User: The target is the copper chaperone PCu(A)C from an unclassified Nitrosomonadales bacterium.

Target sequence: MIKPYQSGPHKFGWLLLALLLSTGVHADGIQVDGAWARAVPGRDSANVFMFITSVQDATLVGASSPAAKAVELRTMTHKGSMMTTHGVESVSLPANKRVDMTSIHGYHLALTGLSAPLQAGATVPLTLNVETAGKQNIKVDVRAEVRPAKK

Starting minibinder: GYIVRRLRADNGLPYLYIKLKKDGKIYDFFIFPNNSSKGYDDDDPNIVIVNLVIDGEPQPYKKYTREEIKEILRRELGAPEEVLKAYDEFLQ

Co-folded model of the target and the binder:
């Protein structure tokens, strides 16, 4: 008998609710889902995670938020045996590929210079800047759900 | 031969680095314990996050169970027992 892990309903419910709460933003063929945020302990910064799908080849070229002085595109890469983090100028969004930006071990967003502490359960508004293959610049409004601090 | 090393990323996250050669290909594993990953959504200690490089080509990061990675190392890549022991000890 497999005992389902149901004593923590927020684990599965959070994933479903986050997807539902963050979906529905379509701007010229760009869909964002699963958007959420978590403050970095001891700093005035936070990470923001999401999935992004574009119906055409496009490039995420930047982001901003009224909740922070800056939003950075960041990733983790290797050089030899060393793993390093760094900012990037853009993230490629190949047509119809659901791009995973949900981990600090890959592409993600970082908010720096938060104007106020993030409150669990609130949302953080962001605007994504996307450039399409046709050179159209699109702004996509996103609301990221703030999750509780890591245990 | 092989390489196995305990390292830290420049953000302080610890990982186990494993380099193996199998059937003419070079595999670099960067294995992060889930419970040491700040800002990560899942606290399940049975999960590891792996960045894999095959012949210099990075693969997208991926989550695995501890046993899944061990089976890949053992069965698919023929990792020596010393590598498997270091993996188990790193994740304790």
């Amino acid at each position: 008998m497999i005992k389902p892990y149901q004593s923590g309903p927020h684990k599965f419910g959070w994933l479903l609710l986050a997807l539902l709460l963050s979906t529905g933003v379509h701007a010229d063929g760009i869909q964002v889902d699963g958007a959420w945020a978590r403050a970095v302990p001891g700093r005035d910064s936070a990470n923001v995670f999401m999935f992004i799908t574009s119906v055409q080849d496009a490039t995420l070229v930047g982001a901003s938020s009224p909740a922070a002085k800056a939003v950075e595109l960041r990733t983790m890469t290797h050089k030899g045996s060393m793993m390093t983090t760094h900012g990037v100028e853009s993230v490629s969004l190949p047509a119809n590929k659901r791009v995973d930006m949900t981990s600090i071990h890959g592409y993600h967003l970082a908010l720096t210079g938060l104007s106020a502490p993030l409150q669990a359960g609130a949302t953080v508004p962001l605007t994504l800047n996307v450039e399409t293959a046709g050179k159209q610049n699109i702004k996509v409004d996103v609301r990221a759900e703030v999750r509780p601090a890591k245990k | 031969g092989y390489i196995v090393r305990r390292l830290r990323a420049d953000n302080g996250l610890p990982y186990l680095y494993i380099k193996l050669k199998k059937d003419g290909k070079i595999y670099d594993f960067f294995i992060f314990p889930n419970n040491s990953s700040k800002g990560y959504d899942d606290d399940d200690p049975n999960i590891v996050i792996v960045n894999l490089v095959i012949d210099g080509e990075p693969q997208p990061y991926k989550k695995y169970t501890r046993e899944e990675i061990k089976e890949i190392l053992r069965r698919e890549l023929g990792a020596p027992e010393e590598v498997l022991k270091a993996y188990d000890e790193f994740l304790q």

All structures and changes in binding here are computed predictions, not measurements.

What does F30T do? The binder's F30 sits in its third strand, against the target's H78, S81 and M83.

Expert: It is predicted to bind far worse, so the parent sequence stays. No reliable pose emerges for the variant. Threonine is small and polar, and probably cannot cover the surface that the ring does.

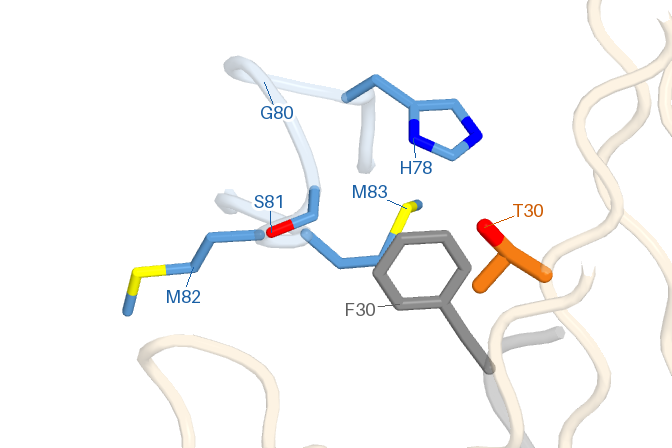
F30T near the target's H78, S81 and M83, with the old side chain gray, the new one orange and target residues blue. These views use one predicted model apiece and draw its polar contacts as dashes; some don't hold up in repeat predictions, and the text doesn't count them.

User: What about F30V, at the same position?

Expert: This is also far inferior by the score. Valine reaches the target's H78 and M83 but not S81, and the pose shifts. The binder's D41 loses its salt bridges to target R38 and R147, and its N51 loses a hydrogen bond to the backbone of target H105. Being nonpolar seems insufficient here without the size of a ring.

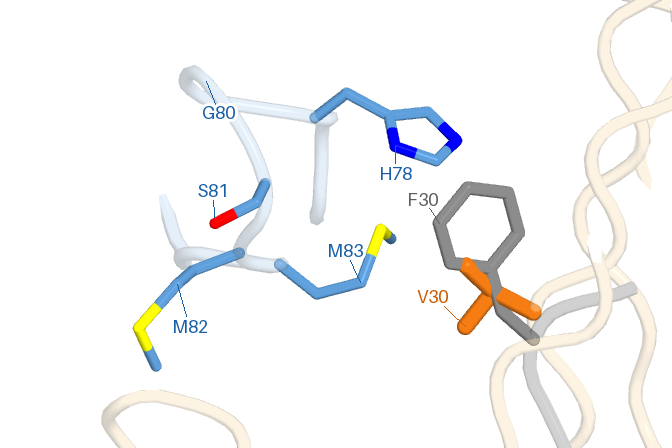
F30V beside the target's H78, S81 and M83.

User: The binder's R5, in the first strand, only grazes target S81. How does R5H fare?

Expert: It is predicted to be harmless, with no gain, and is not kept. Histidine finds no lasting contact. The binder's D41 salt bridges disappear here too, which suggests that they contribute little.

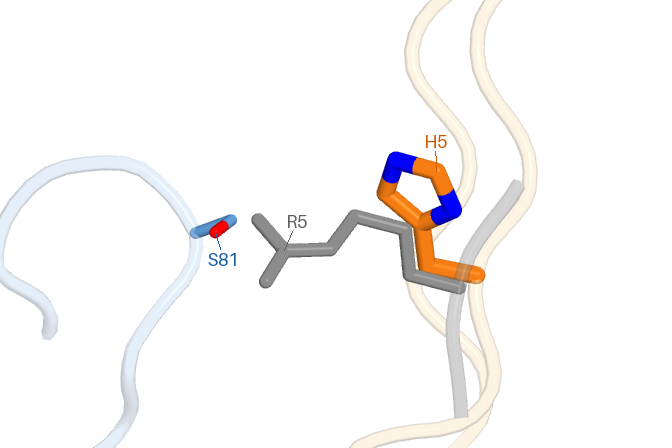
R5H with the target's S81.

User: Next come S37D, K38D and Y40P together, in a binder loop. S37 brushes target K150, K38 brushes target I104, and the backbone of Y40 hydrogen-bonds to target R38.

Expert: The variant comes out ahead in the prediction and becomes the parent sequence. The binder's D37 now makes the backbone hydrogen bond to target R38 and rests against K150. Its D38 lies against target F49 and I104, while its P40 only skims T102 and K150. Binder S36 also gains a backbone hydrogen bond to K150.

Added negative charge may suit this basic part of the target, and proline may stiffen the loop, but no single replacement can take the credit.

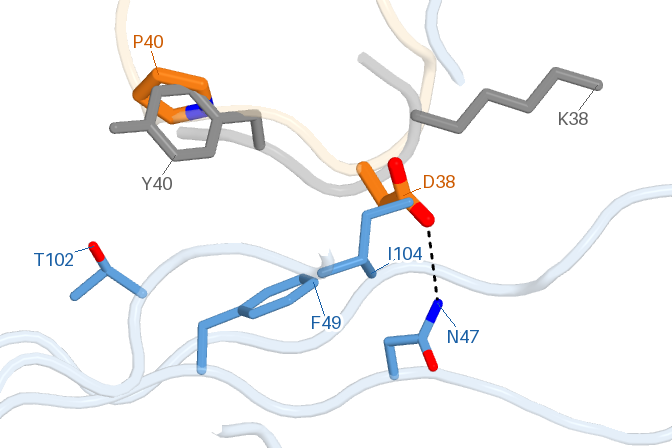
Y40P and K38D near the target's N47, F49, T102 and I104, with the old binder laid onto the new pose.

User: And N35D? The binder's N35, in the same loop, has only a faint contact with target K150.

Expert: Predicted binding is about the same, so the parent sequence stands. Aspartate has no steady partner, although binder P40 settles against target S103. An extra charge apparently does little without something to pair with.

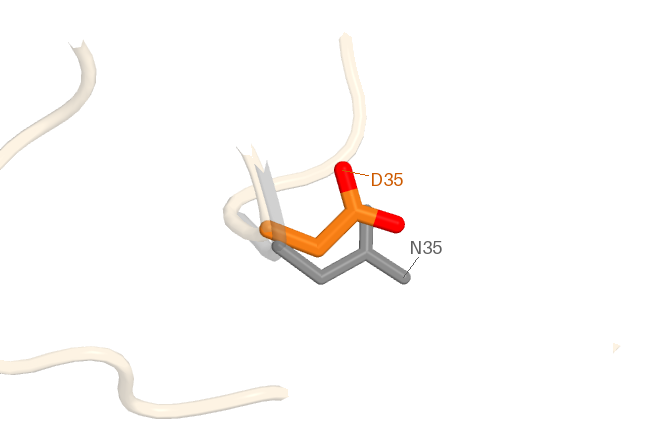
N35D, with no target residue close enough to be drawn.

User: What happens with A9I, F30Y and Y61E combined? The binder's A9, in the first strand, touches target M83, and F30 lies on H78, S81 and M83. Its loop residue Y61 hydrogen-bonds to target D100 and T102 and packs against D100, S103, H105 and G106.

Expert: Together they are expected to reduce affinity, and none is kept. I9 additionally reaches target M76, and Y30 keeps the ring contacts while adding a hydrogen bond to the backbone of G80. E61, however, is left with only a hydrogen bond to target S103. The binder's D10 also loses its backbone pairing with M83. Crowding at position 9 or loss of the ring at 61 could be responsible, and the effect of F30Y cannot be separated out.

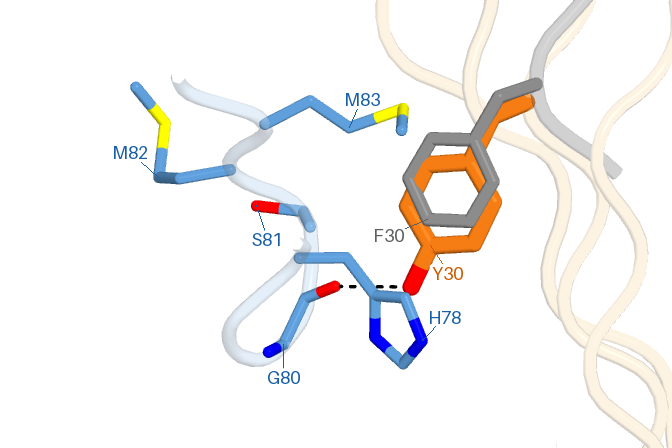
F30Y among the target's H78, G80, S81 and M83.

User: What if the binder's A9, on target M83, is changed alone, with A9R?

Expert: That variant is predicted to bind worse. Arginine touches target M76 and M83 and hydrogen-bonds to T85, but the neighboring binder D10 loses its backbone pairing with M83, its contact with T84 and its bond to the T85 backbone. Both larger residues tried at position 9 coincide with loss of that pairing, so alanine probably lets the chains lie close together.

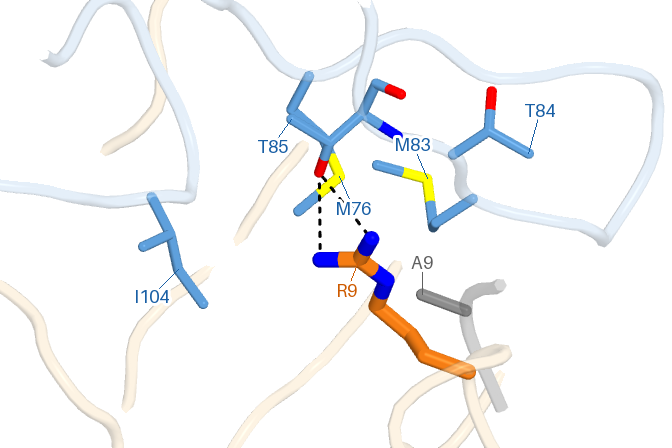
A9R near the target's M76, M83, T84 and T85.

User: How about L13M, F32T and Y61T? The binder's L13, in the second strand, contacts target I104 and H105. F32, in the third, covers M76, M83 and H105, and Y61 lies along the target loop from D100 to G106.

Expert: This combination falls far behind in the prediction. M13 keeps the contacts of leucine, but T32 retains only target H105, and T61 hardly reaches it. Binder P58 also leaves target H78. Removing both aromatic rings is the likely cause, though their separate costs are unknown.

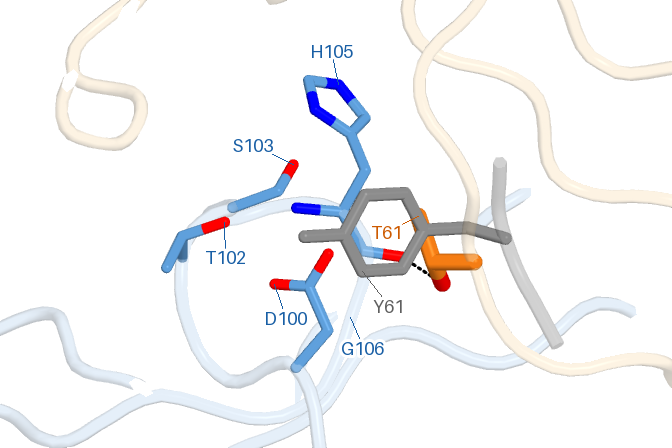
Y61T with the target's D100, T102, S103, H105 and G106.

User: What about Y61F alone? It removes the binder hydroxyl next to target D100 and T102.

Expert: The prediction is essentially unchanged, and tyrosine stays. Phenylalanine gives up the hydrogen bonds but still packs against target D100, S103, H105 and G106. The ring therefore seems to matter more than the hydroxyl, consistent with the poorer variants containing E61 or T61.

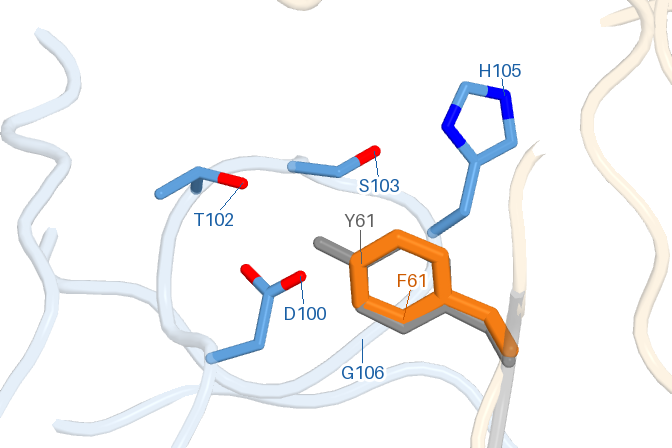
Y61F with the target's D100, T102, S103, H105 and G106.

User: In the current parent sequence, the binder's loop residue D41 makes only slight contact with target R147. What does D41L do?

Expert: It is expected to enhance affinity, and it joins the parent sequence. Leucine lies against target W36 and R147, and its backbone hydrogen-bonds to R38. Binder D37 gains contacts with target V40 and A149 and a hydrogen bond to the K150 backbone, while binder L13 leaves I104. Tryptophan and the long stem of arginine offer a nonpolar surface, which plausibly suits leucine better than an unpaired carboxylate.

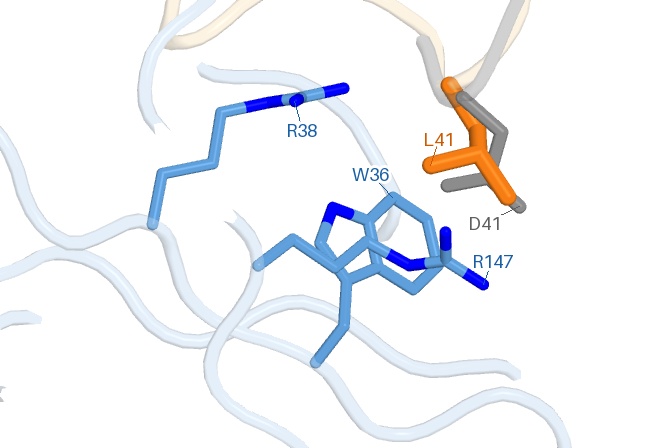
D41L beside the target's W36, R38 and R147.

User: And D42T, next door? The binder's D42 just grazes target K150.

Expert: It is inferior by the score. Threonine makes no steady contact, and binder D37 loses its hold on target V40, A149 and the K150 backbone. Salt bridges appear from binder D37 to target K150 and from binder K63 to target D100, but evidently do not compensate. D42 may help to shape the loop.

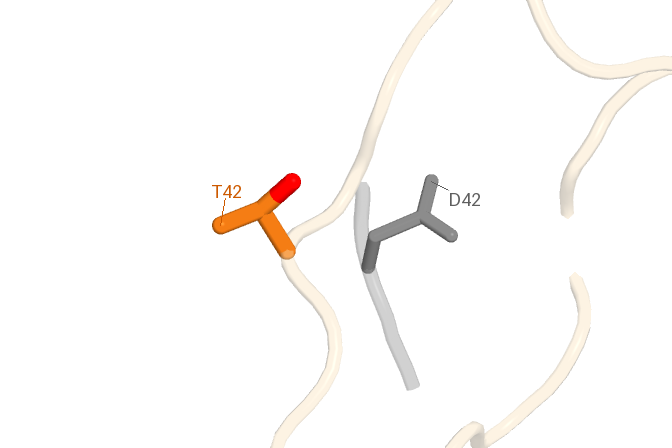
D42T, with no target residue near enough to be shown.

User: What about D37T? The binder's D37 touches target R38, V40 and A149, bonds to R38 through its own backbone, and bonds to the backbone of K150.

Expert: The replacement is predicted to be harmful. Threonine keeps only the backbone bond to target R38. The adjacent binder D38 also loses interactions it has in the parent sequence: a salt bridge to target R43, a hydrogen bond to N47 and backbone pairing with I104. Aspartate at 37 thus appears to position its neighbor as well as itself.

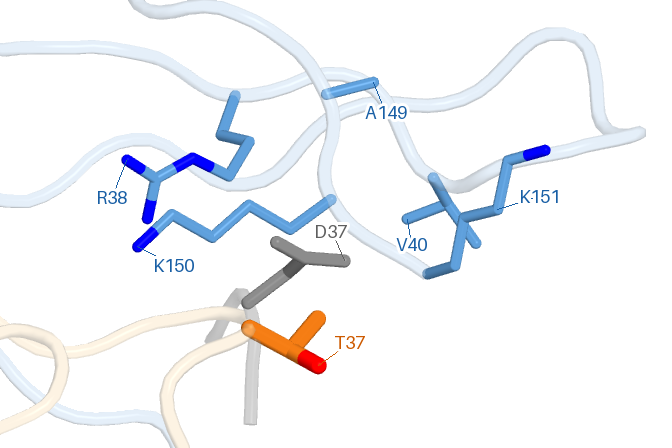
D37T near the target's R38, V40, A149 and K150.

User: The binder's D43, further along that loop, rests against target K150. How does D43Q compare?

Expert: It comes out behind in the prediction. Glutamine scarcely touches K150, binder S36 loses its backbone bond to that lysine, and binder D37 leaves target V40 and A149. A negative charge near K150 may help to hold the loop in place.

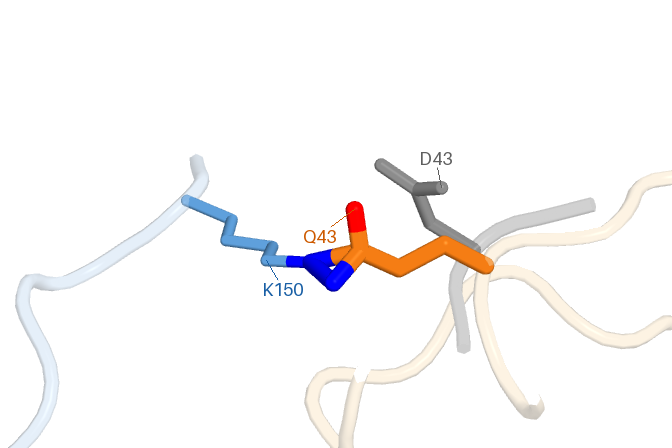
D43Q with the target's K150.

User: What does D10E do? The binder's loop residue D10 pairs its backbone with target M83, touches T84 and hydrogen-bonds to both the side chain and backbone of T85.

Expert: The variant is predicted to bind worse. Glutamate preserves the M83 pairing and the T84 contact, but loses the hydrogen bonds to T85. Since the charge is the same, the extra methylene probably carries the carboxylate out of position.

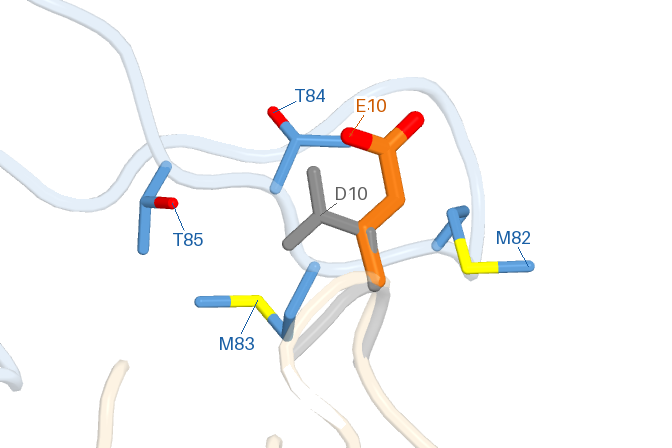
D10E alongside the target's M83, T84 and T85.

User: How do L7N, G39D and I49V fare together? The binder's L7, in the first strand, touches target S81. Its loop residue G39 skims T102, S103 and H105, and its I49, in the fourth strand, rests on H105.

Expert: They are inferior by the score and are not carried forward. N7 hydrogen-bonds to the backbone of target S81, D39 forms a salt bridge with R147, and V49 still touches H105. Meanwhile, binder D37 loses target V40, A149 and the K150 backbone. Replacing a flexible glycine may rearrange the loop, but the other replacements could share the blame.

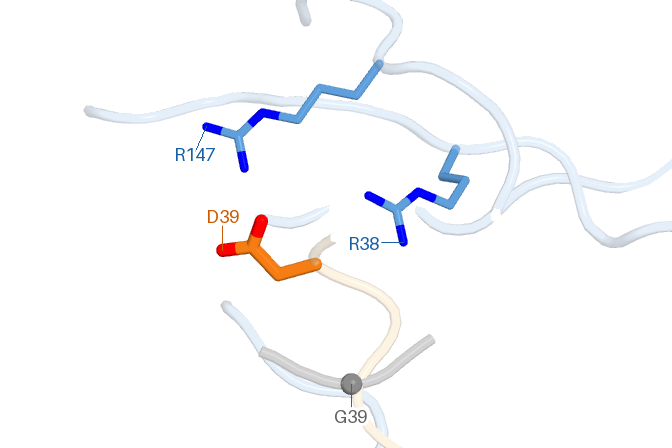
G39D near the target's R38 and R147, with the old binder laid onto the new pose.

User: And K63L? The binder's K63, in the fifth strand, has no steady contact with the target.

Expert: It is predicted to be helpful and enters the parent sequence. Leucine has no steady target contact either, and binder L41 loses its backbone bond to target R38. The contacts do not explain this gain.

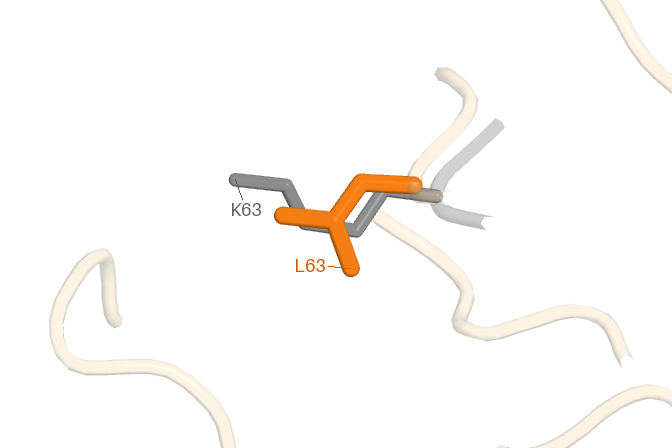
K63L, with no target residue close enough to be drawn.

User: Which design is best overall?

Expert: The one carrying S37D, K38D, Y40P, D41L and K63L. It is predicted to bind far better than the starting design, with a confidently modelled interface.

Final sequence: GYIVRRLRADNGLPYLYIKLKKDGKIYDFFIFPNNSDDGPLDDDPNIVIVNLVIDGEPQPYKLYTREEIKEILRRELGAPEEVLKAYDEFLQ

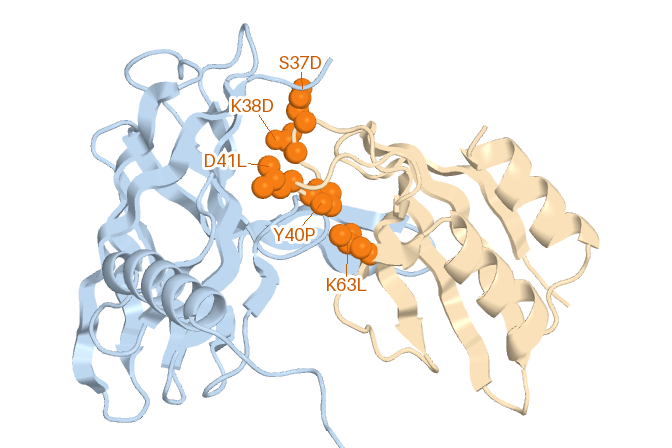
The final complex, with the target pale blue, the binder pale orange and side chains that differ from the start as orange spheres.

User: What does this target want from a binder?

Expert: The predictions favor aromatic rings over the target's M76, H78, M83 and H105 region. Binder F30 has the clearest support, while F32 and a ring at 61, either tyrosine or phenylalanine, are suggested by combined replacements. Beside target M83 to T85, they favor a small residue at binder position 9 and aspartate at 10.

Along the target's basic patch of R38, R43 and K150, they favor an acidic binder loop with aspartate at 37, 42 and 43, together with D38 and P40, which are assessed only as part of a group. Binder position 41 does better with leucine against target W36 and R147, and leucine is also favored at 63, for unclear reasons.

They argue against shrinking the rings, enlarging position 9, lengthening D10, or accepting a new salt bridge at the cost of the fit around binder D37.